# Fitting a helical minibinder to a MazF family protein

A single phenylalanine sat in the target's binding site, on a strand beside a helix rich in isoleucine and glutamate, with the protein's N-terminus nearby. The target was a MazF family toxin-antitoxin protein from Weissella confusa, and the binder was a 69-residue miniprotein that faced it with helices 1 and 3.

Target sequence: MKTNEIYGVFVAYADEKGGKRRPVLIQKVVANGVRVFRITSKYAEKSEAIKKSYFEISDWQEVGLQKPSWIDLQHEVVLSRAENFNLIGELSQNDIEALIHFIEQNS

Starting binder: SEEEERAKLYRIFIIIYNQLEDIANPEEREVMLKYFRAFQNGEGMSVETIKELIKSFLEDILEKIRKRR

This is the structural model for those sequences.
Amino acid sequence: MKTNEIYGVFVAYADEKGGKRRPVLIQKVVANGVRVFRITSKYAEKSEAIKKSYFEISDWQEVGLQKPSWIDLQHEVVLSRAENFNLIGELSQNDIEALIHFIEQNS
Amino acid sequence: SEEEERAKLYRIFIIIYNQLEDIANPEEREVMLKYFRAFQNGEGMSVETIKELIKSFLEDILEKIRKRR
């Protein structure tokens, strides 16, 4: 697990029915957890203010995502390492470079 | 506030640093460490100075990476 890798995090529901896999981008592995940004495919319904912090992943198919996806840069979350992480893939170098520029431009 | 803006810019630098470290080679990482130390020791830098340092950091490191691709 390292920076720029994308994982599915399976979060079980409170009952015996399954859960929901949520893709996340690894920002940094830290002593007691993992700093991540959430990845979502729900862009069109968001406000323009929220969309300003959403970075579009160009090579989402190459990474292993199932549909067009965005990184939500407004909210960094720390997850426990005990969570059920499943590797999806790694951001392409072109997307890493584009993400870096996106972050710098929004400073 | 200026203090809030400086804190936001330091966090942005850290995020960018971690992203670049993944794709940098050892020589490039050595240059990145010089920038990291400048940020650690740069308490009291103006917002404009911090922005210019982030821009210089990004241009310097990405140019080196692109030249070897």
């Amino acid at each position: 697990m390292k920076t720029n890798e994308i994982y599915g995090v399976f979060v079980a529901y409170a009952d015996e029915k399954g859960g929901k896999r949520r893709p996340v981008l690894i920002q940094k592995v830290v002593a007691n957890g993992v700093r991540v940004f959430r990845i979502t495919s729900k862009y069109a319904e968001k406000s323009e203010a929220i969309k300003k912090s959403y970075f579009e992943i160009s090579d989402w198919q190459e990474v292993g995502l199932q549909k067009p996806s965005w990184i939500d840069l407004q909210h960094e979350v720390v997850l426990s390492r005990a969570e059920n992480f499943n590797l999806i893939g790694e951001l392409s170098q072109n997307d890493i470079e584009a993400l870096i520029h996106f972050i710098e431009q929004n400073s | 506030s200026e203090e809030e803006e400086r804190a936001k810019l330091y966090r942005i630098f850290i995020i960018i640093y971690n992203q670049l470290e993944d794709i940098a080679n050892p020589e490039e990482r050595e240059v990145m460490l010089k920038y990291f130390r400048a940020f650690q020791n740069g308490e009291g830098m103006s917002v404009e100075t911090i922005k210019e340092l982030i821009k210089s950091f990004l241009e310097d490191i990405l140019e080196k990476i692109r030249k070897r691709r």

Every structure and ranking here came from computation, and no affinity was measured. In each round, a script made substitutions in the incumbent, the best design so far, and the variant was compared with it.

## The binder at the target's N-terminus

Round 1 changed Asp22 to Pro, and predicted affinity decreased. In helix 1 of the binder, Asp22 had formed a salt bridge with the target's Lys2 and a hydrogen bond with its Asn4, despite lying near the like-charged Glu90. Proline only grazed Asn4, and the binder's Gln19 also lost a hydrogen bond to that residue. Proline has no charge and tends to distort helices, either of which could have contributed.

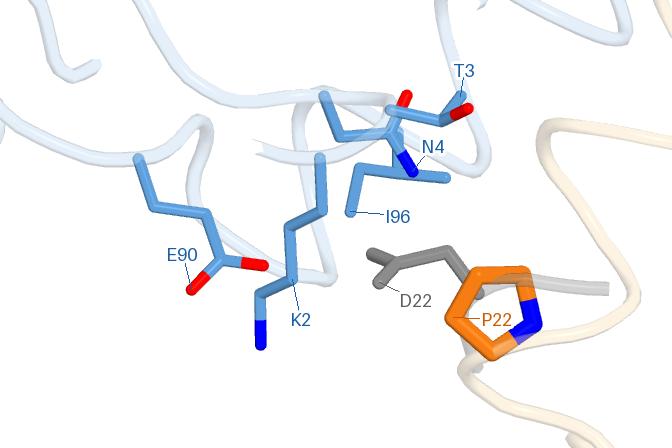
Asp22 to Pro near the target's Lys2, Asn4 and Glu90, with the old side chain gray, the new one orange and target residues blue. Here and below, any dashes link polar atoms that lie close in one sampled model; the text follows the consensus of the predictions, so the two can differ.

In round 2, Asp22 to Glu underperformed in silico. Glutamate kept the charge but rested against the target's Thr3, without the bonds to Lys2 and Asn4. The binder's Arg69 also lost its hydrogen bond to the target's Asn94. The extra methylene probably carried the carboxylate past its partners.

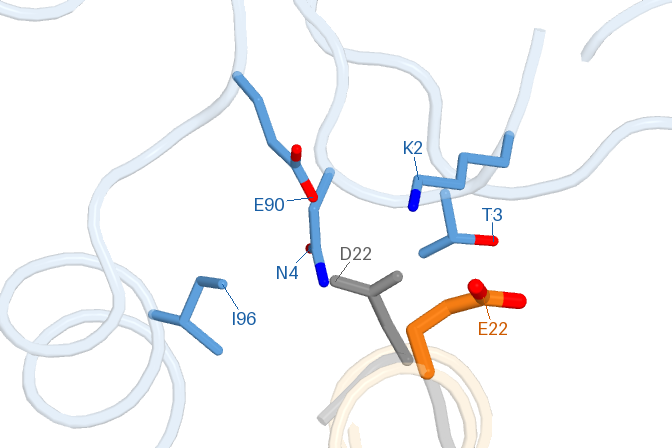
Asp22 to Glu beside the target's Lys2, Thr3 and Asn4.

Round 3 combined Asp22 to Asn with Leu62 to Tyr and ranked far lower. The variant could not be placed reliably on the target. Asparagine removed the charge that had paired with Lys2, while tyrosine added bulk in helix 3, where leucine had lain against the target's Glu97 and His101. Either could have been responsible.

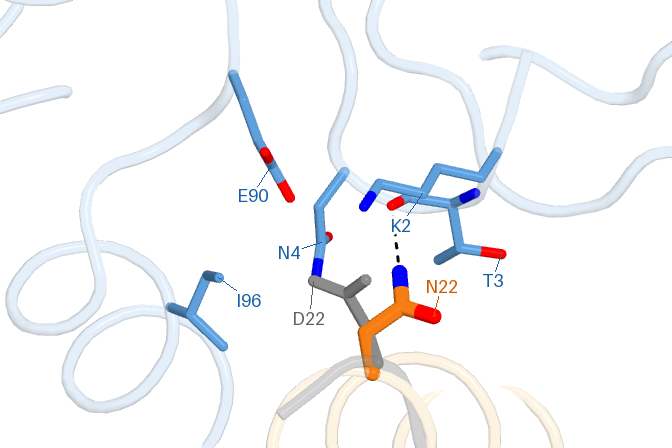
Asp22 to Asn with the target's Lys2, Asn4 and Glu90.

## The strand face and the binder's margins

Round 4 shortened Ile15 to Val, and the design ranked lower. Ile15, in helix 1, had pressed against the target's strand residue Gln27 and made a backbone hydrogen bond to it. Valine kept the packing but lost the bond, which suggested that a smaller side chain seated the helix less well.

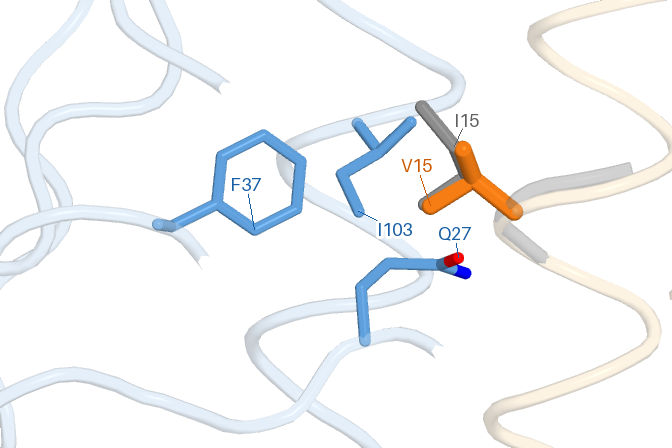
Ile15 to Val facing the target's Gln27, Phe37 and Ile103.

With Lys51 to Tyr in round 5, predicted affinity decreased sharply. Lys51, in helix 3, had made no persistent contact with the target, yet the variant yielded no dependable model of the complex. The contacts did not explain this result.

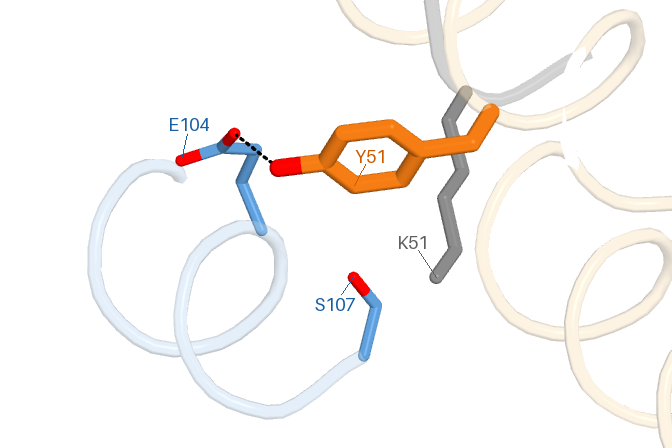
Lys51 to Tyr, shown with the target's Glu104 and Ser107.

Round 6 tried Ile15 to Leu, which underperformed in silico. Leucine reached the target's Phe37 and Ile103 as well as Gln27, but the backbone hydrogen bond disappeared. So did the hydrogen bond from the binder's Asn18 to Gln27 and the salt bridge from its Arg11 to the target's Glu76. The wider nonpolar contact apparently did not repay these losses in this background.

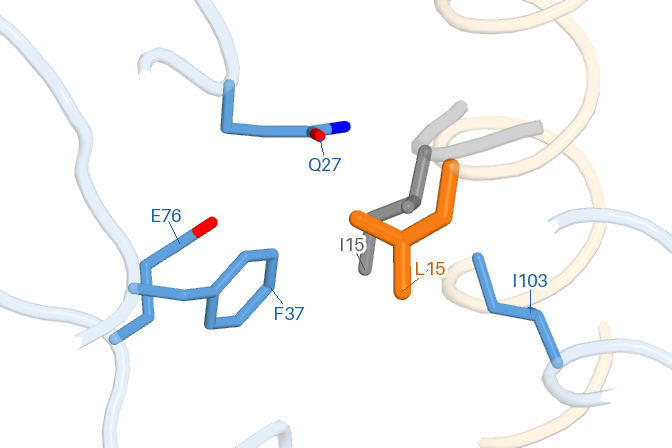
Ile15 to Leu among the target's Gln27, Phe37, Glu76 and Ile103.

Round 7 paired Leu9 to Gln with Ile23 to Thr and ranked much lower, with no trustworthy binding arrangement. Both substitutions made helix 1 more polar. Leu9 had only brushed the target's Ser107, whereas Ile23 had covered its Ile96. Weakening that hydrophobic pairing was a plausible cause, but the effects could not be separated. The starting design remained the incumbent.

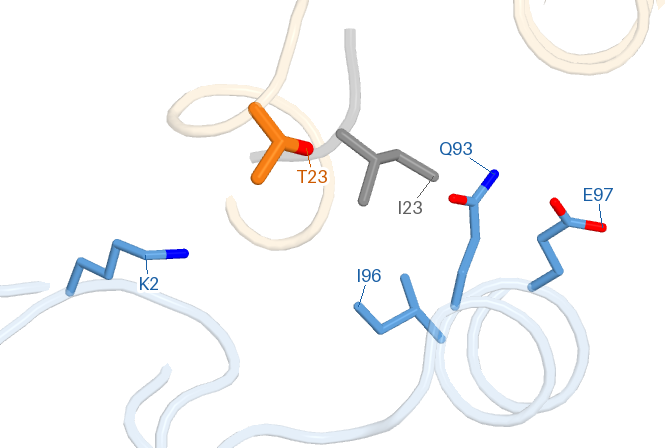
Ile23 to Thr, laid onto the earlier design's pose, near the target's Lys2, Gln93, Ile96 and Glu97.

## Along helix 1

In round 8, Gln19 to Ile outperformed the incumbent in silico. Glutamine had hydrogen-bonded to the target's Asn4 and leaned on its Ile100. Isoleucine gave up the side-chain bond, kept the backbone one, and nestled against both Leu99 and Ile100. The binder's Glu21 gained a salt bridge to the target's Lys28, although its Ile16 and Leu62 lost some packing. A nonpolar side chain seemed to suit this hydrophobic stretch of the target helix better than an amide, and Ile19 was carried forward.

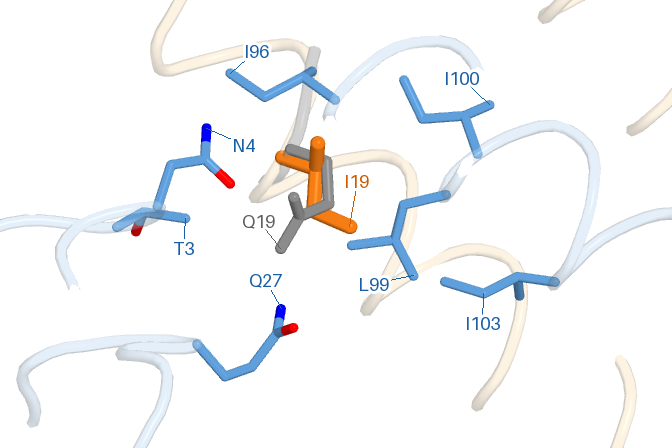
Gln19 to Ile beside the target's Asn4, Leu99 and Ile100.

Round 9 introduced Ile12 to Lys and Ile14 to Glu together, and predicted affinity increased. Ile12 had rested on the target's Ser107. Lysine instead lay along Ile103 and Glu104 and hydrogen-bonded to the backbone of Glu104, near the helix end, where free carbonyls tend to welcome a positive group. Ile14 had scarcely met the target's Gln27, while glutamate formed a salt bridge with its Arg35. Both substitutions entered the incumbent, though this round could not apportion the gain.

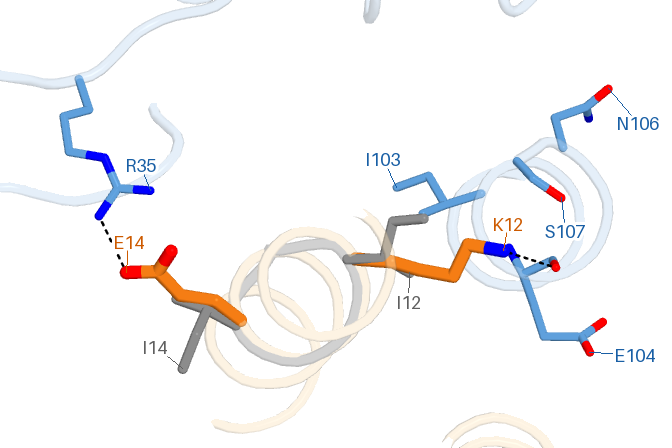
Ile12 to Lys and Ile14 to Glu with the target's Arg35, Ile103, Glu104 and Ser107.

Ile23 to Asp, in round 10, ranked lower. Aspartate abandoned the packing on the target's Ile96, formed a salt bridge with its Lys2 and came close to its negative Glu90. Meanwhile the binder's Asp22 lost its bonds to Lys2 and Asn4. The new salt bridge thus appeared merely to replace an existing one, at the cost of a hydrophobic contact.

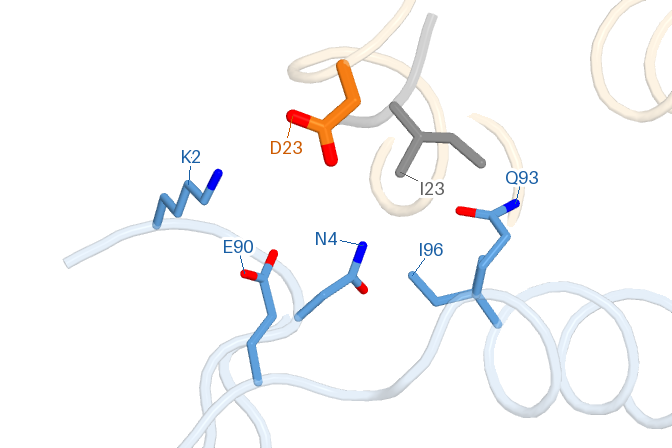
Ile23 to Asp near the target's Lys2, Asn4, Glu90 and Ile96.

Round 11 changed Glu14 to Trp and left predicted affinity essentially unchanged. The salt bridge to the target's Arg35 vanished and tryptophan hardly reached Gln27, while the binder's Arg11 gained a hydrogen bond to the backbone of the target's Leu73 and its Ile16 regained contact with Ile100. The bridge was therefore either minor or compensated, hinting that Lys12 had mattered more in round 9. The incumbent kept Glu14.

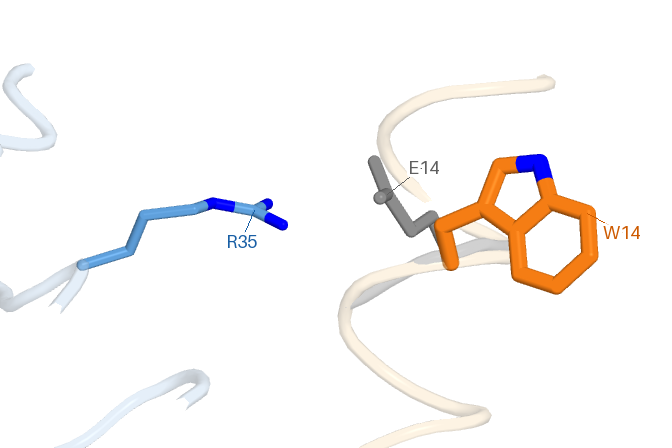
Glu14 to Trp opposite the target's Arg35.

## Helices 1 and 3 around the target helix

Round 12 trimmed Leu58 to Val, and the variant ranked higher. This helix 3 position touched the target's Ile100 and Glu104 both before and after. What changed was the binder's Lys12, which gained a hydrogen bond to the backbone of the target's Ile103. The smaller side chain may have let the helices settle closer, although the contacts gave only indirect evidence. Val58 joined the incumbent.

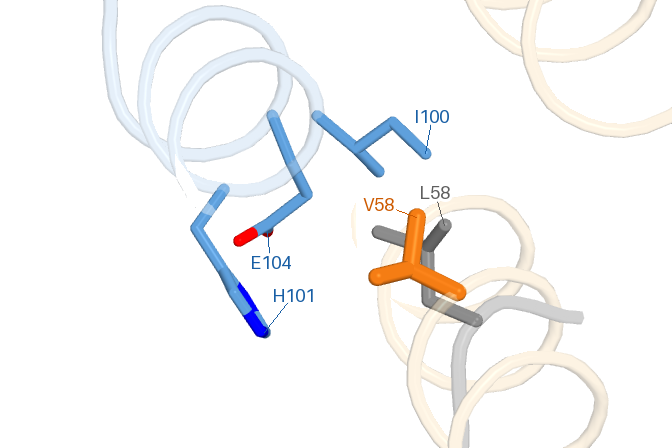
Leu58 to Val against the target's Ile100, His101 and Glu104.

Round 13 made two substitutions, Ile15 to Gln and Lys55 to Leu, and underperformed in silico. In the incumbent, Ile15 by now contacted the target's Phe37 as well as Gln27. Glutamine kept the backbone hydrogen bond but exchanged that packing for contact with Ile103. In helix 3, Lys55 had lain against the target's Glu104, which leucine almost missed. Either a polar group beside the phenyl ring or the loss of a positive charge near the glutamate might have accounted for the decline.

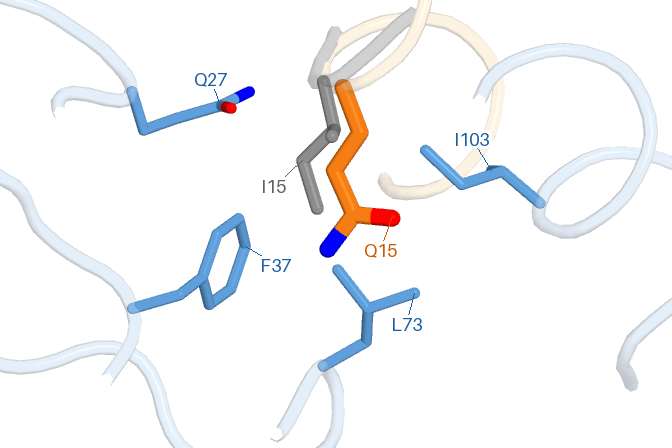
Ile15 to Gln among the target's Gln27, Phe37, Leu73 and Ile103.

Round 14 returned to Ile15 to Leu, and the variant ranked about level with the incumbent. Leucine again touched the target's Gln27, Phe37 and Ile103, but this time the backbone hydrogen bond survived. The binder's Arg11 paired with the target's Glu76, while its Lys12 and Arg66 lost hydrogen bonds to Ile103 and His101, respectively. Gains and losses seemed to cancel, so Ile15 stayed. The contrast with round 6 showed that a substitution's effect could depend on the rest of the design.

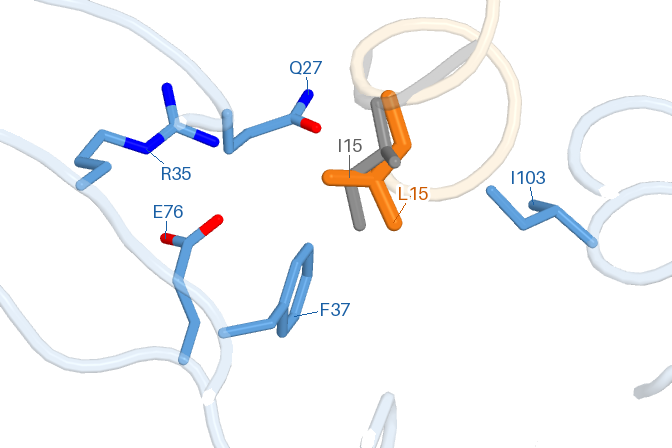
Ile15 to Leu with the target's Gln27, Phe37, Glu76 and Ile103.

In round 15, Arg66 to Ser made no appreciable difference to predicted affinity. Near the end of helix 3, arginine had formed a salt bridge with the target's Glu97 and a hydrogen bond with its His101, whereas serine made no lasting contact. Such peripheral bonds compete with water, which may be why they counted for little. Arg66 was retained.

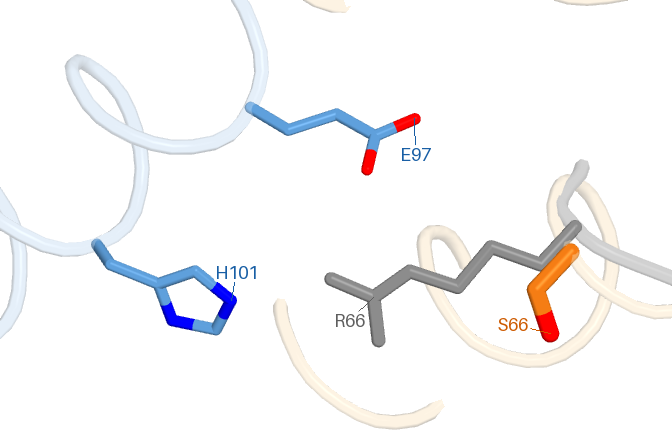
Arg66 to Ser across from the target's Glu97 and His101.

Round 16 enlarged Ile16 to Phe, and predicted affinity decreased steeply. Isoleucine, in helix 1, had fitted against the target's Ile103 and Glu104. Phenylalanine also reached Ile100, but the binder's Val58 lost contact with Ile100 and Glu104, and its Ile15 left Phe37. The binder's Glu59 also came near the like-charged Glu104. The ring probably acted as a wedge, displacing its neighbors from the target.

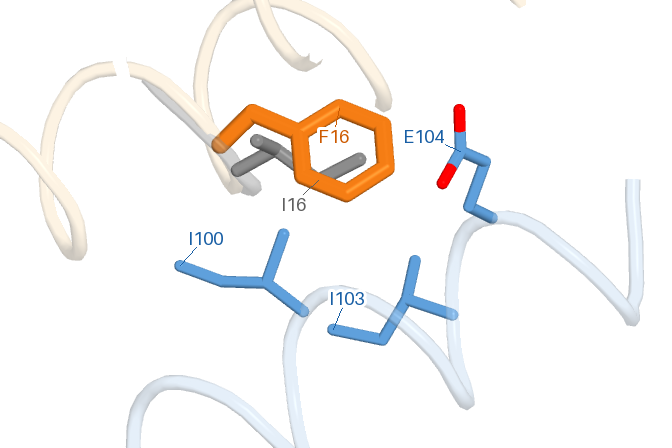
Ile16 to Phe against the target's Ile100, Ile103 and Glu104.

## What the target wanted from a binder

The best design overall came from round 12 and carried Ile12 to Lys, Ile14 to Glu, Gln19 to Ile and Leu58 to Val. It ranked far higher than the starting design, and its interface was predicted with confidence.

Final binder: SEEEERAKLYRKFEIIYNILEDIANPEEREVMLKYFRAFQNGEGMSVETIKELIKSFVEDILEKIRKRR

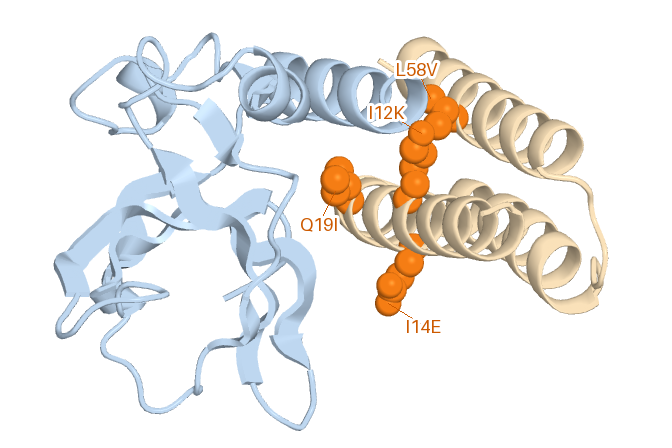
The final complex, with the target pale blue, the binder pale orange and the side chains that differ from the start as orange spheres.

The predictions favored closely fitted aliphatic side chains over the target's Ile96, Leu99, Ile100 and Ile103. The binder supplied them through Ile16, Ile19, Leu20 and Ile23 in helix 1 and Val58 and Leu62 in helix 3. Ile15 extended this surface to the target's Gln27 and Phe37, where leucine was at best equivalent.

At the edges, the predictions favored a short acid at binder position 22 for the target's Lys2 and Asn4. Lysine at position 12 capped the end of the target helix, though it was never tested alone. The salt bridges from the binder's Glu14 and Arg66 could each be lost at little predicted cost.

The computed results argued against an aromatic ring at binder position 16, valine at 15, proline or glutamate at 22, an acid at 23 and, for unexplained reasons, tyrosine at 51. Overall, they favored side chains that filled their own space while leaving their neighbors' contacts in place.